# Mutating a minibinder against cytochrome c oxidase subunit I

A lone tryptophan sits among the leucines and charged side chains of this site on cytochrome c oxidase subunit I from Betaproteobacteria. We follow an 85-residue minibinder as it is mutated against that surface. All structures here are modelled, so every effect on binding is a prediction, not a measurement.

Target, possibly one domain of the protein: MDGSAFRLSQLRGRWVLLQIDSGACAEGCGKKLLYMRQVRLAQGKDAERIERMWLLADGAPPDAALLRDHEGLRVARAPGRAFVAEFPAARSPADHIYLLDPLGNLVLRFPSDPDAQRMVKDLARLLRASRVG

Starting binder: MTIDEFIELLEEAIDEGVSPLLIYLIILRFVREFKGDPEELEKRLEKIFKRLDKRDAPDEHEAYSKGNNHEDIVKEIKEELRKKR

Modelled complex:
Amino acid sequence: MDGSAFRLSQLRGRWVLLQIDSGACAEGCGKKLLYMRQVRLAQGKDAERIERMWLLADGAPPDAALLRDHEGLRVARAPGRAFVAEFPAARSPADHIYLLDPLGNLVLRFPSDPDAQRMVKDLARLLRASRVG
Amino acid sequence: MTIDEFIELLEEAIDEGVSPLLIYLIILRFVREFKGDPEELEKRLEKIFKRLDKRDAPDEHEAYSKGNNHEDIVKEIKEELRKKR
């Protein structure tokens, strides 16, 4: 984890499962991290095409034990309100997991309390249809 | 991925209730990278487009593109196929 501001160019070339949430990481935040990890692993050999990103919405530092449970997870500070505003939300960006393509375009916003089986299938379809990433 | 395999993937997704917007986005990404016969792909996709026109989308996931408009995505799919001819 570094304290530098996130830039989309850092993600070019891979699909990204992304959450925007407080570093204090309440139960909902932790559940999203778990889903991001499990959905990525469910892709099998294609898992390495997917990065996971947590954009910190505040200055609260993530718990070290939590980060050990999510090895490989990229953590960065959200660049600012204009960047966050690009993520559509029913109520708050913190309620959703997002999927970005290898060019940084938003492809999917998953619902609050998502169906993990549906997430796995949707991502698998996109990965099978595209060789980029 | 062959045209046959891709069409099977799309038909399975339609049968499972995947939203038309996501299906159109999947098609666009495949077409952009496709190196085979664009006329064959276009013919096979016409049947998919007809199935999508007759179906309501489920509300579970929101697929996105700039503008979030099915017609714009379909137009872009057709433009990409035309470029490959």
């Amino acid at each position: 984890m570094d304290g530098s501001a996130f830039r989309l160019s850092q993600l070019r070339g891979r699909w990204v499962l992304l959450q925007i949430d407080s570093g204090a990481c309440a139960e909902g935040c932790g559940k999203k991290l778990l889903y991001m990890r499990q959905v990525r692993l469910a892709q099998g050999k294609d898992a390495e095409r997917i990065e996971r990103m947590w954009l910190l919405a505040d200055g609260a530092p993530p718990d070290a034990a939590l980060l050990r449970d999510h090895e490989g997870l990229r953590v960065a500070r959200a660049p600012g309100r204009a960047f966050v505003a690009e993520f559509p939300a029913a109520r708050s960006p913190a309620d959703h997991i997002y999927l970005l393509d290898p060019l940084g375009n938003l492809v999917l916003r998953f619902p609050s309390d998502p169906d993990a089986q549906r997430m796995v299938k949707d991502l698998a379809r996109l990965l099978r249809a595209s060789r980029v990433g | 991925m062959t045209i046959d395999e891709f069409i099977e993937l799309l038909e399975e997704a339609i049968d499972e209730g995947v939203s038309p917007l996501l299906i159109y986005l999947i098609i666009l990404r495949f077409v952009r990278e496709f190196k085979g016969d664009p006329e064959e792909l276009e013919k096979r996709l016409e049947k998919i487009f007809k199935r999508l026109d007759k179906r309501d989308a489920p509300d579970e996931h929101e697929a996105y593109s700039k503008g979030n408009n099915h017609e714009d995505i379909v137009k872009e799919i057709k433009e990409e196929l035309r470029k490959k001819r």

Target residues are marked as such; the rest are the binder's. Initially, Leu9 and Ala13 on helix 1 rest against target Arg125, while Glu16 pairs with target Lys121 and Arg125. Helix 2 covers target Leu108 and Leu126 and reaches target Trp15. A loop around Tyr64 makes backbone hydrogen bonds to a target strand. Each step starts from the best binder so far, the working design.

## Step 1: V18N

The mutation under evaluation is V18N, and the result is a far looser predicted binder. Loop residue Val18 only grazes target Arg118, Asp122 and Arg125. With asparagine, no reliable bound arrangement emerges, so contacts cannot explain the loss. The starting binder stays.

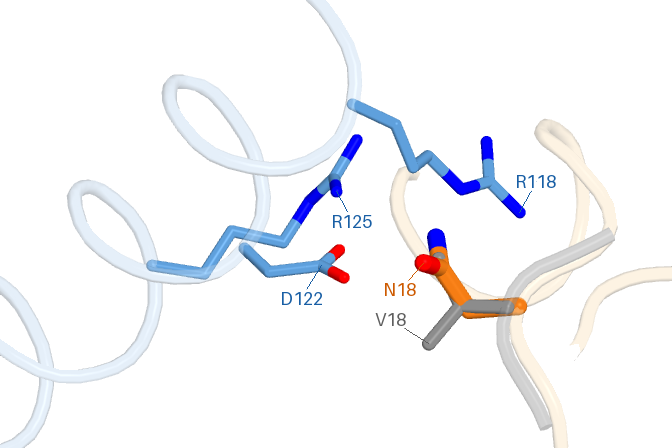
V18N beside target Arg118, Asp122 and Arg125, with the old side chain gray, the new one orange and target residues blue. Dashes in these pictures mark polar contacts in a single prediction; the discussion ignores those that don't recur across predictions.

## Step 2: R29Y/A63P

Taken together, R29Y/A63P appears to favor binding in the model and becomes the working design. On helix 2, Tyr29 trades arginine's salt bridge with target Asp101 for a hydrogen bond, keeps target Trp15 and adds target Val107. A ring tipped with a hydroxyl plausibly suits this mixed surface. Pro63 makes little contact but may stiffen the loop; either mutation could be responsible.

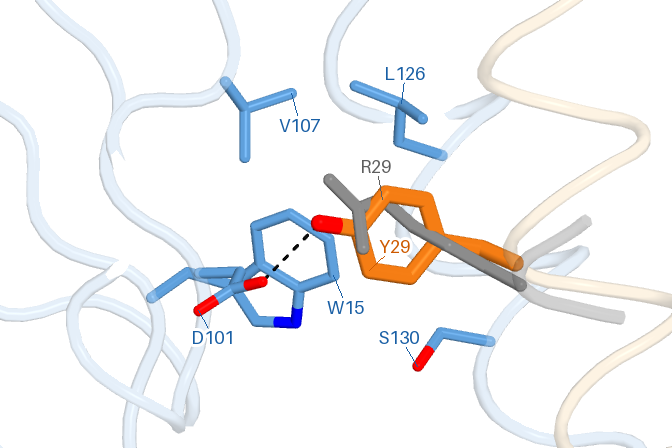
R29Y with target Trp15, Asp101 and Val107.

## Step 3: L25E

L25E is likely neutral for predicted binding and is not kept. Leu25 on helix 2 lies against target Val107 and Leu108, whereas glutamate only skims the surface. A salt bridge gained between Glu16 and target Lys121 may offset the lost packing.

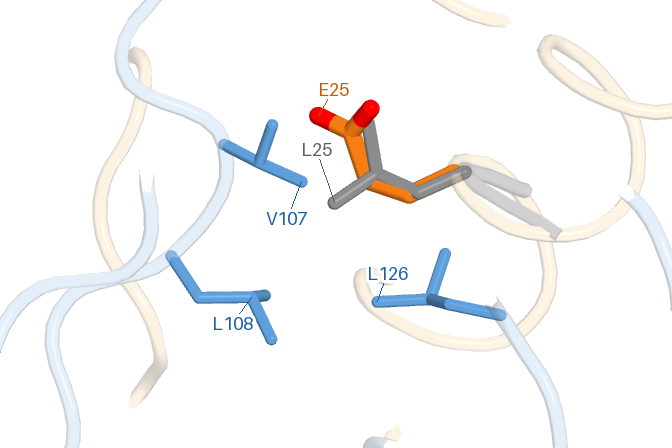
L25E with target Val107, Leu108 and Leu126.

## Step 4: E33D/S65V/I73L

Next comes E33D/S65V/I73L, predicted to enhance binding, and all three carry forward. The shorter Asp33 on helix 2 keeps the hydrogen bond to target Ser130 but gives up packing. In the loop, Val65 settles against target Leu108, where serine had only brushed target Leu106. Position 73, on helix 4, makes no lasting target contact either way. The added nonpolar contact may help, though it is not isolated.

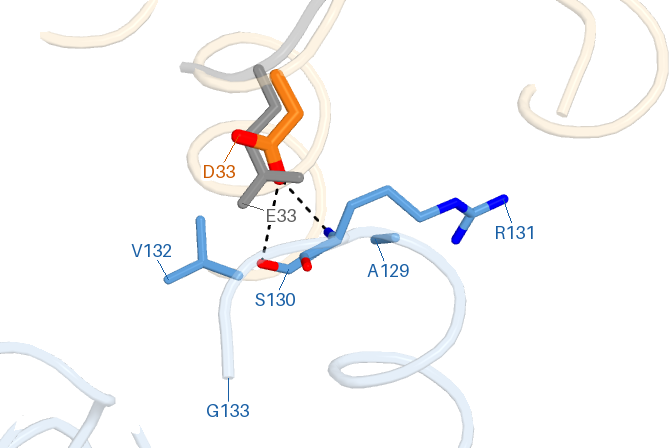
E33D with target Ser130, Arg131 and Val132.

## Step 5: A13M

Evaluating A13M gives a looser predicted binder, so alanine stays. Both side chains touch target Arg125, but with methionine Leu9 loses that arginine and Glu16 loses target Lys121. The longer side chain probably crowds its neighbors.

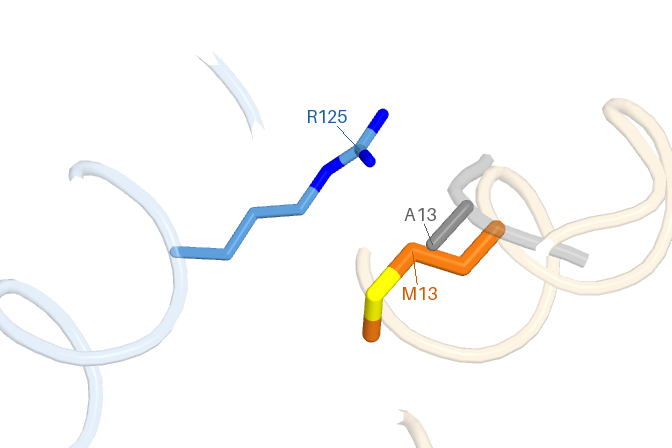
A13M with target Arg125.

## Step 6: E16G/L25A

As a pair, E16G/L25A appears to disfavor modelled binding and is dropped. Glycine removes the salt bridges to target Lys121 and Arg125, and alanine no longer reaches target Leu108 and Leu126. Since position 25 tolerates glutamate, suspicion leans toward Gly16, which may also weaken helix 1.

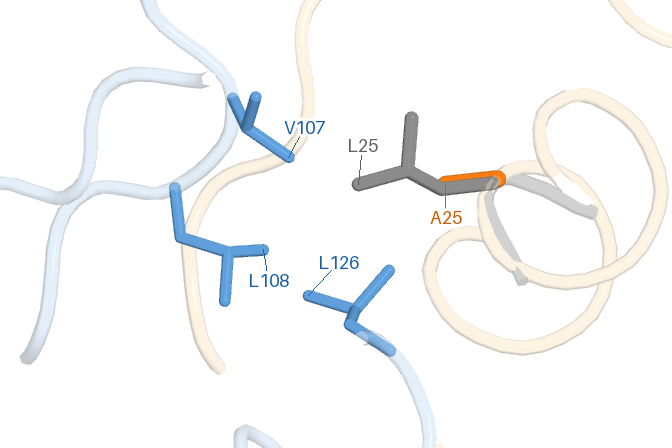
L25A with target Val107, Leu108 and Leu126.

## Step 7: A13M/L22F/I26T

Relative to the working design, A13M/L22F/I26T is expected to be detrimental. On helix 2, Phe22 adds target Leu126, but the smaller, polar Thr26 largely lets go of target Arg125 and Leu126. Met13, still against target Arg125, is already unfavorable alone, so the other two cannot be judged separately. None is kept.

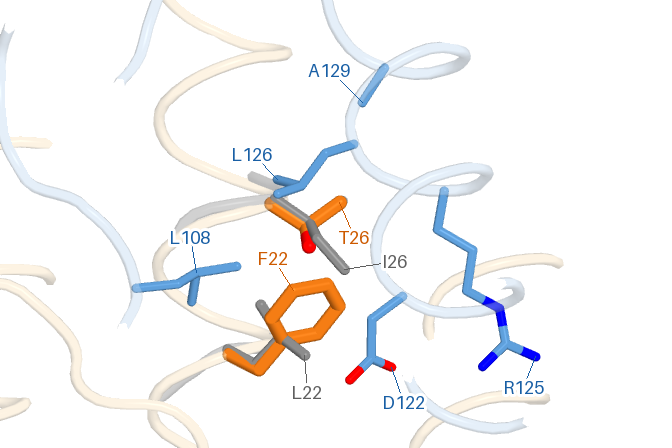
L22F/I26T with target Leu108, Asp122, Arg125 and Leu126.

## Step 8: Y64E

For Y64E, the prediction is reduced binding. Glutamate keeps the backbone hydrogen bond to target Arg109 and adds a salt bridge there, but loses tyrosine's contact with target Pro88. An exposed charge pair may be worth less than the ring's broad packing. Tyr64 stays.

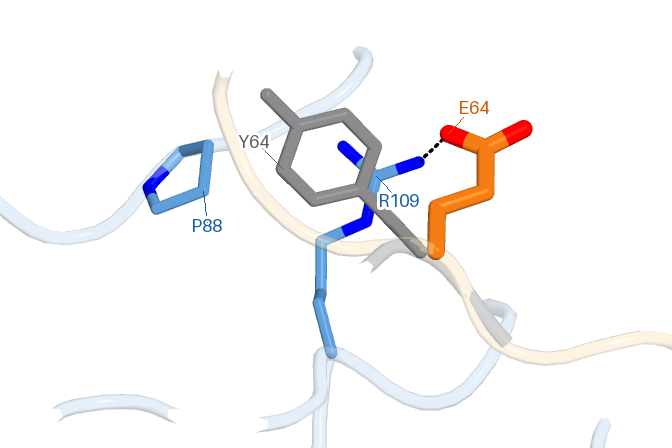
Y64E with target Pro88 and Arg109.

## Step 9: L22F/Y64T

L22F/Y64T yields a binder computed to be looser and is set aside. Phe22 again adds target Leu126. Thr64 still touches target Arg109 but loses the backbone hydrogen bond and the contact with target Pro88. This fits a preference for tyrosine, although Phe22 may share the blame.

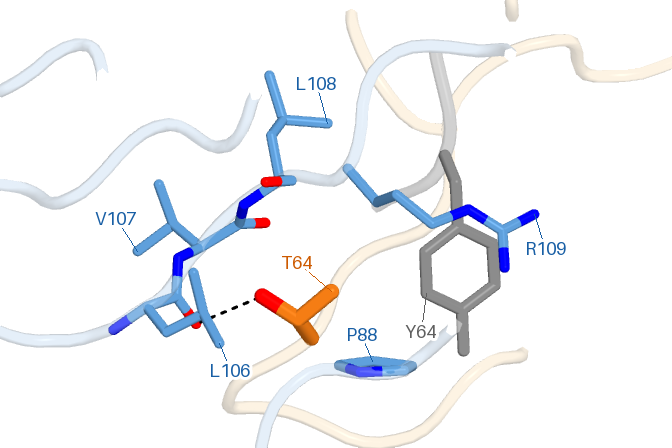
Y64T with target Pro88 and Arg109, the old binder laid onto the new pose.

## Step 10: L22F/Y29A/K66I

Taken as a set, L22F/Y29A/K66I appears to weaken predicted binding, leaving the working design unchanged. Ala29 gives up target Trp15, Asp101 and Val107. Phe22 adds target Leu126, and loop residue Ile66 extends lysine's contacts along target Leu106 through Arg109. Losing the tyrosine is a plausible cost, but the effects are entangled.

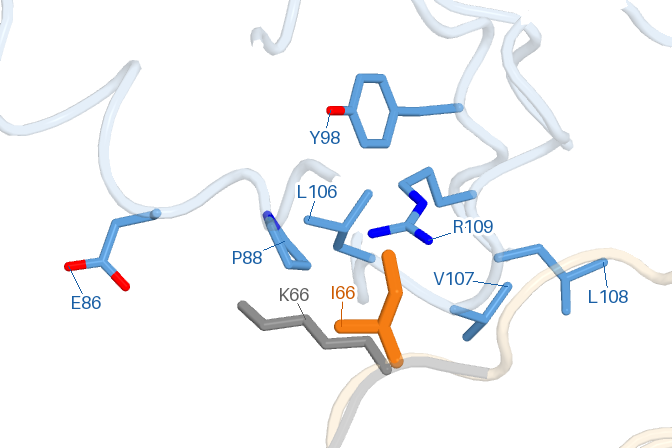
K66I with target Pro88 and Leu106 through Arg109.

## Step 11: F6D/H61V

F6D/H61V is likely detrimental, by prediction, and is discarded. On helix 1, Asp6 swaps a faint touch on target Ala129 for a salt bridge with target Arg128. Loop position 61 stays marginal near target Pro111. Meanwhile Glu16 loses target Lys121 and Phe30 loses target Ala129, suggesting that the helices shift.

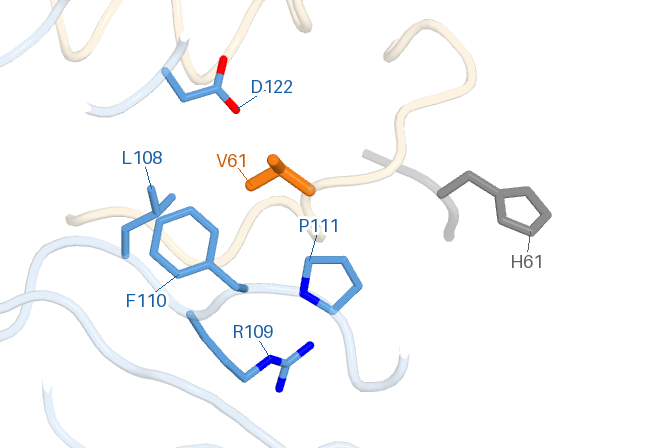
H61V with target Phe110 and Pro111, the old binder laid onto the new pose.

## Step 12: F6K/E16H/E62D

The predicted call on F6K/E16H/E62D is greatly reduced binding, and it is rejected. The variant cannot be placed on the target with confidence. Removing the salt bridges of Glu16 and adding lysine near a positively charged helix could both hurt. Loop residue Glu62 has only glancing contacts to lose.

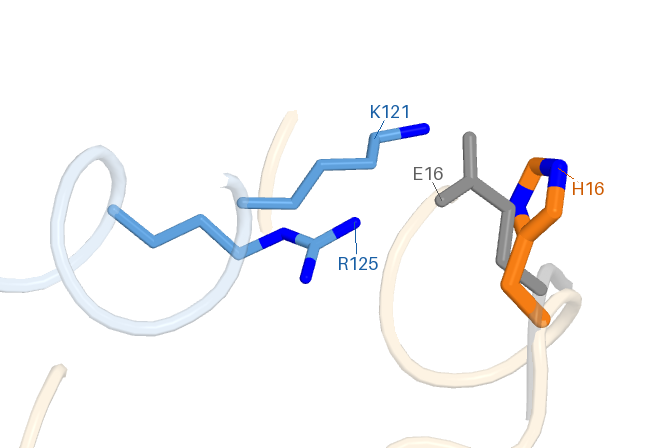
E16H with target Lys121 and Arg125, the variant laid onto the earlier design's pose.

## Step 13: A13S/E16R

With A13S/E16R, the resulting binder is predicted to be looser, so neither is kept. Ser13 hydrogen-bonds to target Arg125, but Arg16 replaces the salt bridges with a positive charge beside target Lys121. Leu9 also loses target Arg125 and Arg128. Repulsion is a reasonable explanation, though serine may contribute.

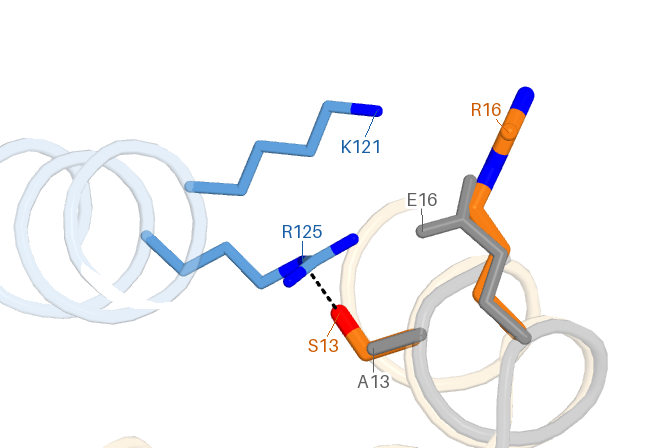
A13S/E16R with target Lys121 and Arg125.

## Step 14: V18L/F30W/P63V

Together, V18L/F30W/P63V appears to disfavor modelled binding strongly and is dropped. Leu18 gains packing against target Arg125, Trp30 keeps target Ala129, and Val63 loses proline's contact with target Phe110. These modest changes do not explain so large a fall.

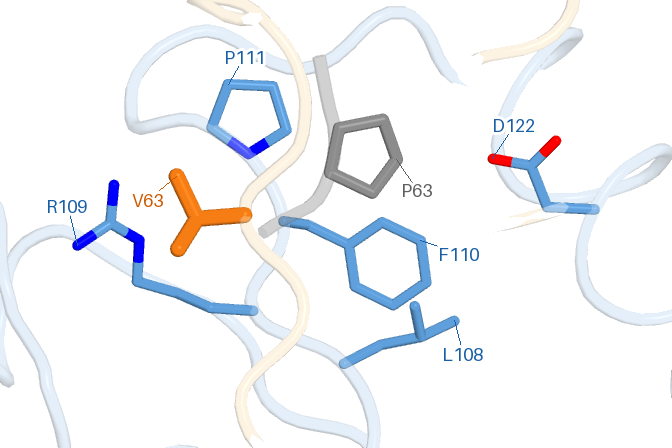
P63V with target Leu108, Arg109 and Phe110.

## Step 15: F30Q/P63T

F30Q/P63T is expected to harm binding and is not adopted. Gln30 stays against target Ala129 and adds a backbone hydrogen bond, while position 63 moves from target Phe110 to target Leu108. Glu16 loses target Lys121. Both replacements of Pro63 may relax the loop, but each comes with a mutation at position 30.

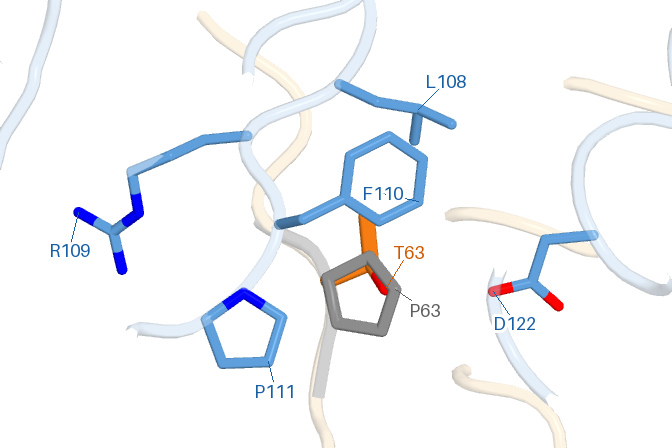
P63T with target Leu108 and Phe110.

## Step 16: K66I

Now K66I comes alone, is predicted to enhance binding, and joins the working design. Isoleucine retains lysine's contact with target Pro88 and backbone hydrogen bond to target Val107, and adds packing along target Leu106 through Arg109. A branched hydrophobic side chain seems well matched to this largely nonpolar stretch. The loss in step 10 therefore probably comes from Y29A, L22F or both.

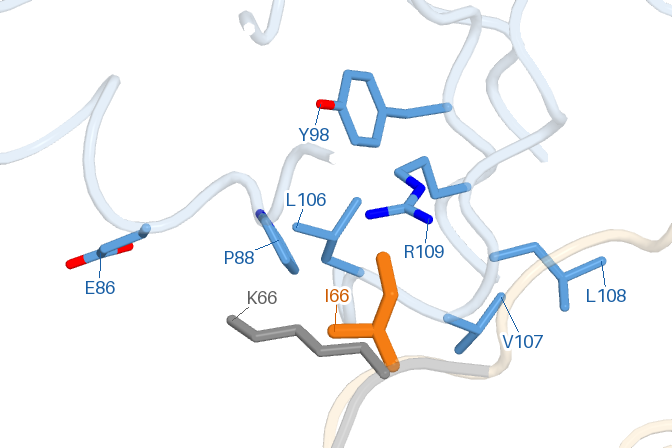
K66I with target Pro88, Tyr98 and Leu106 through Arg109.

## Step 17: L22F/H61Y

Evaluating L22F/H61Y gives a far looser predicted binder, which is discarded. Phe22 adds target Leu126, and Tyr61 leans on target Arg118, which histidine only brushes. Added contacts do not account for a loss, though the larger rings may fit poorly.

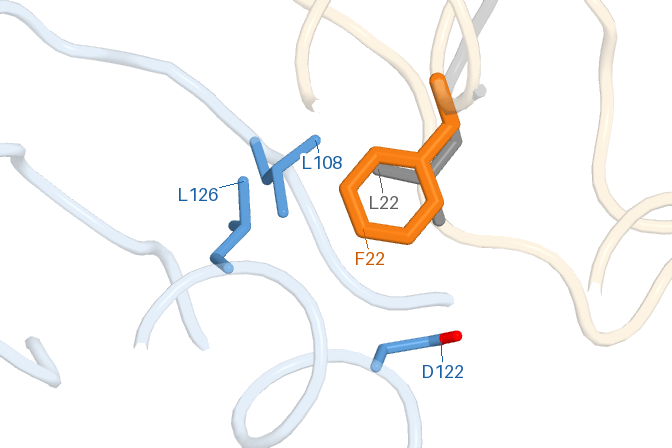
L22F with target Leu108, Asp122 and Leu126.

## Step 18: H61Y

On its own, H61Y appears to disfavor predicted binding, so His61 stays. Tyrosine rests against target Asp115 and Arg118, offering no clear reason. The loss is smaller than in step 17, suggesting that L22F adds a cost there.

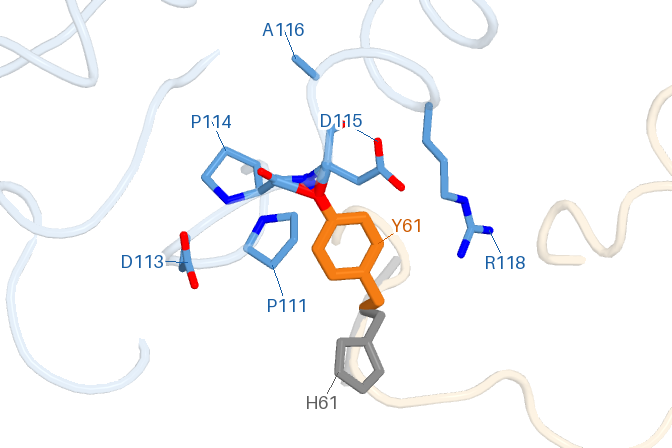
H61Y with target Pro111, Asp115 and Arg118.

## The final design

The best design comes from step 16 and carries R29Y/E33D/A63P/S65V/K66I/I73L. It is predicted to bind far better than the start, with a confidently modelled interface.

Final binder: MTIDEFIELLEEAIDEGVSPLLIYLIILYFVRDFKGDPEELEKRLEKIFKRLDKRDAPDEHEPYVIGNNHEDLVKEIKEELRKKR

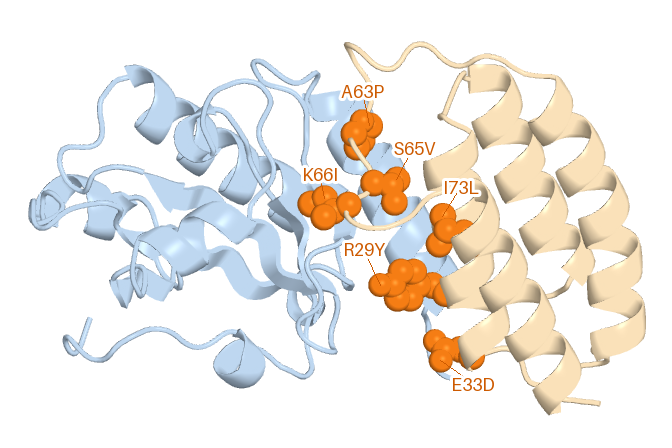
The final complex, with the target pale blue, the binder pale orange and side chains that differ from the start as orange spheres.

## What this target wants

On helix 1, the predictions favor a small Ala13 and an acidic Glu16 facing target Lys121 and Arg125. On helix 2, they favor keeping aliphatic Leu22 and Ile26 over target Leu108 and Leu126, with Tyr29 joining target Trp15 and Asp101 and Asp33 reaching target Ser130. Position 25 tolerates glutamate.

In the loop, they favor Pro63, aromatic Tyr64 and branched hydrophobic Val65 and Ile66, with backbone hydrogen bonds to target Val107 and Arg109. The preferences at 13, 64 and 66 rest on single mutations; the others are inferred from combinations.

The predictions argue against asparagine at 18, methionine at 13, tyrosine at 61 and, less directly, phenylalanine at 22 or losing the negative charge at 16. An extra contact or salt bridge is not enough by itself to improve predicted binding.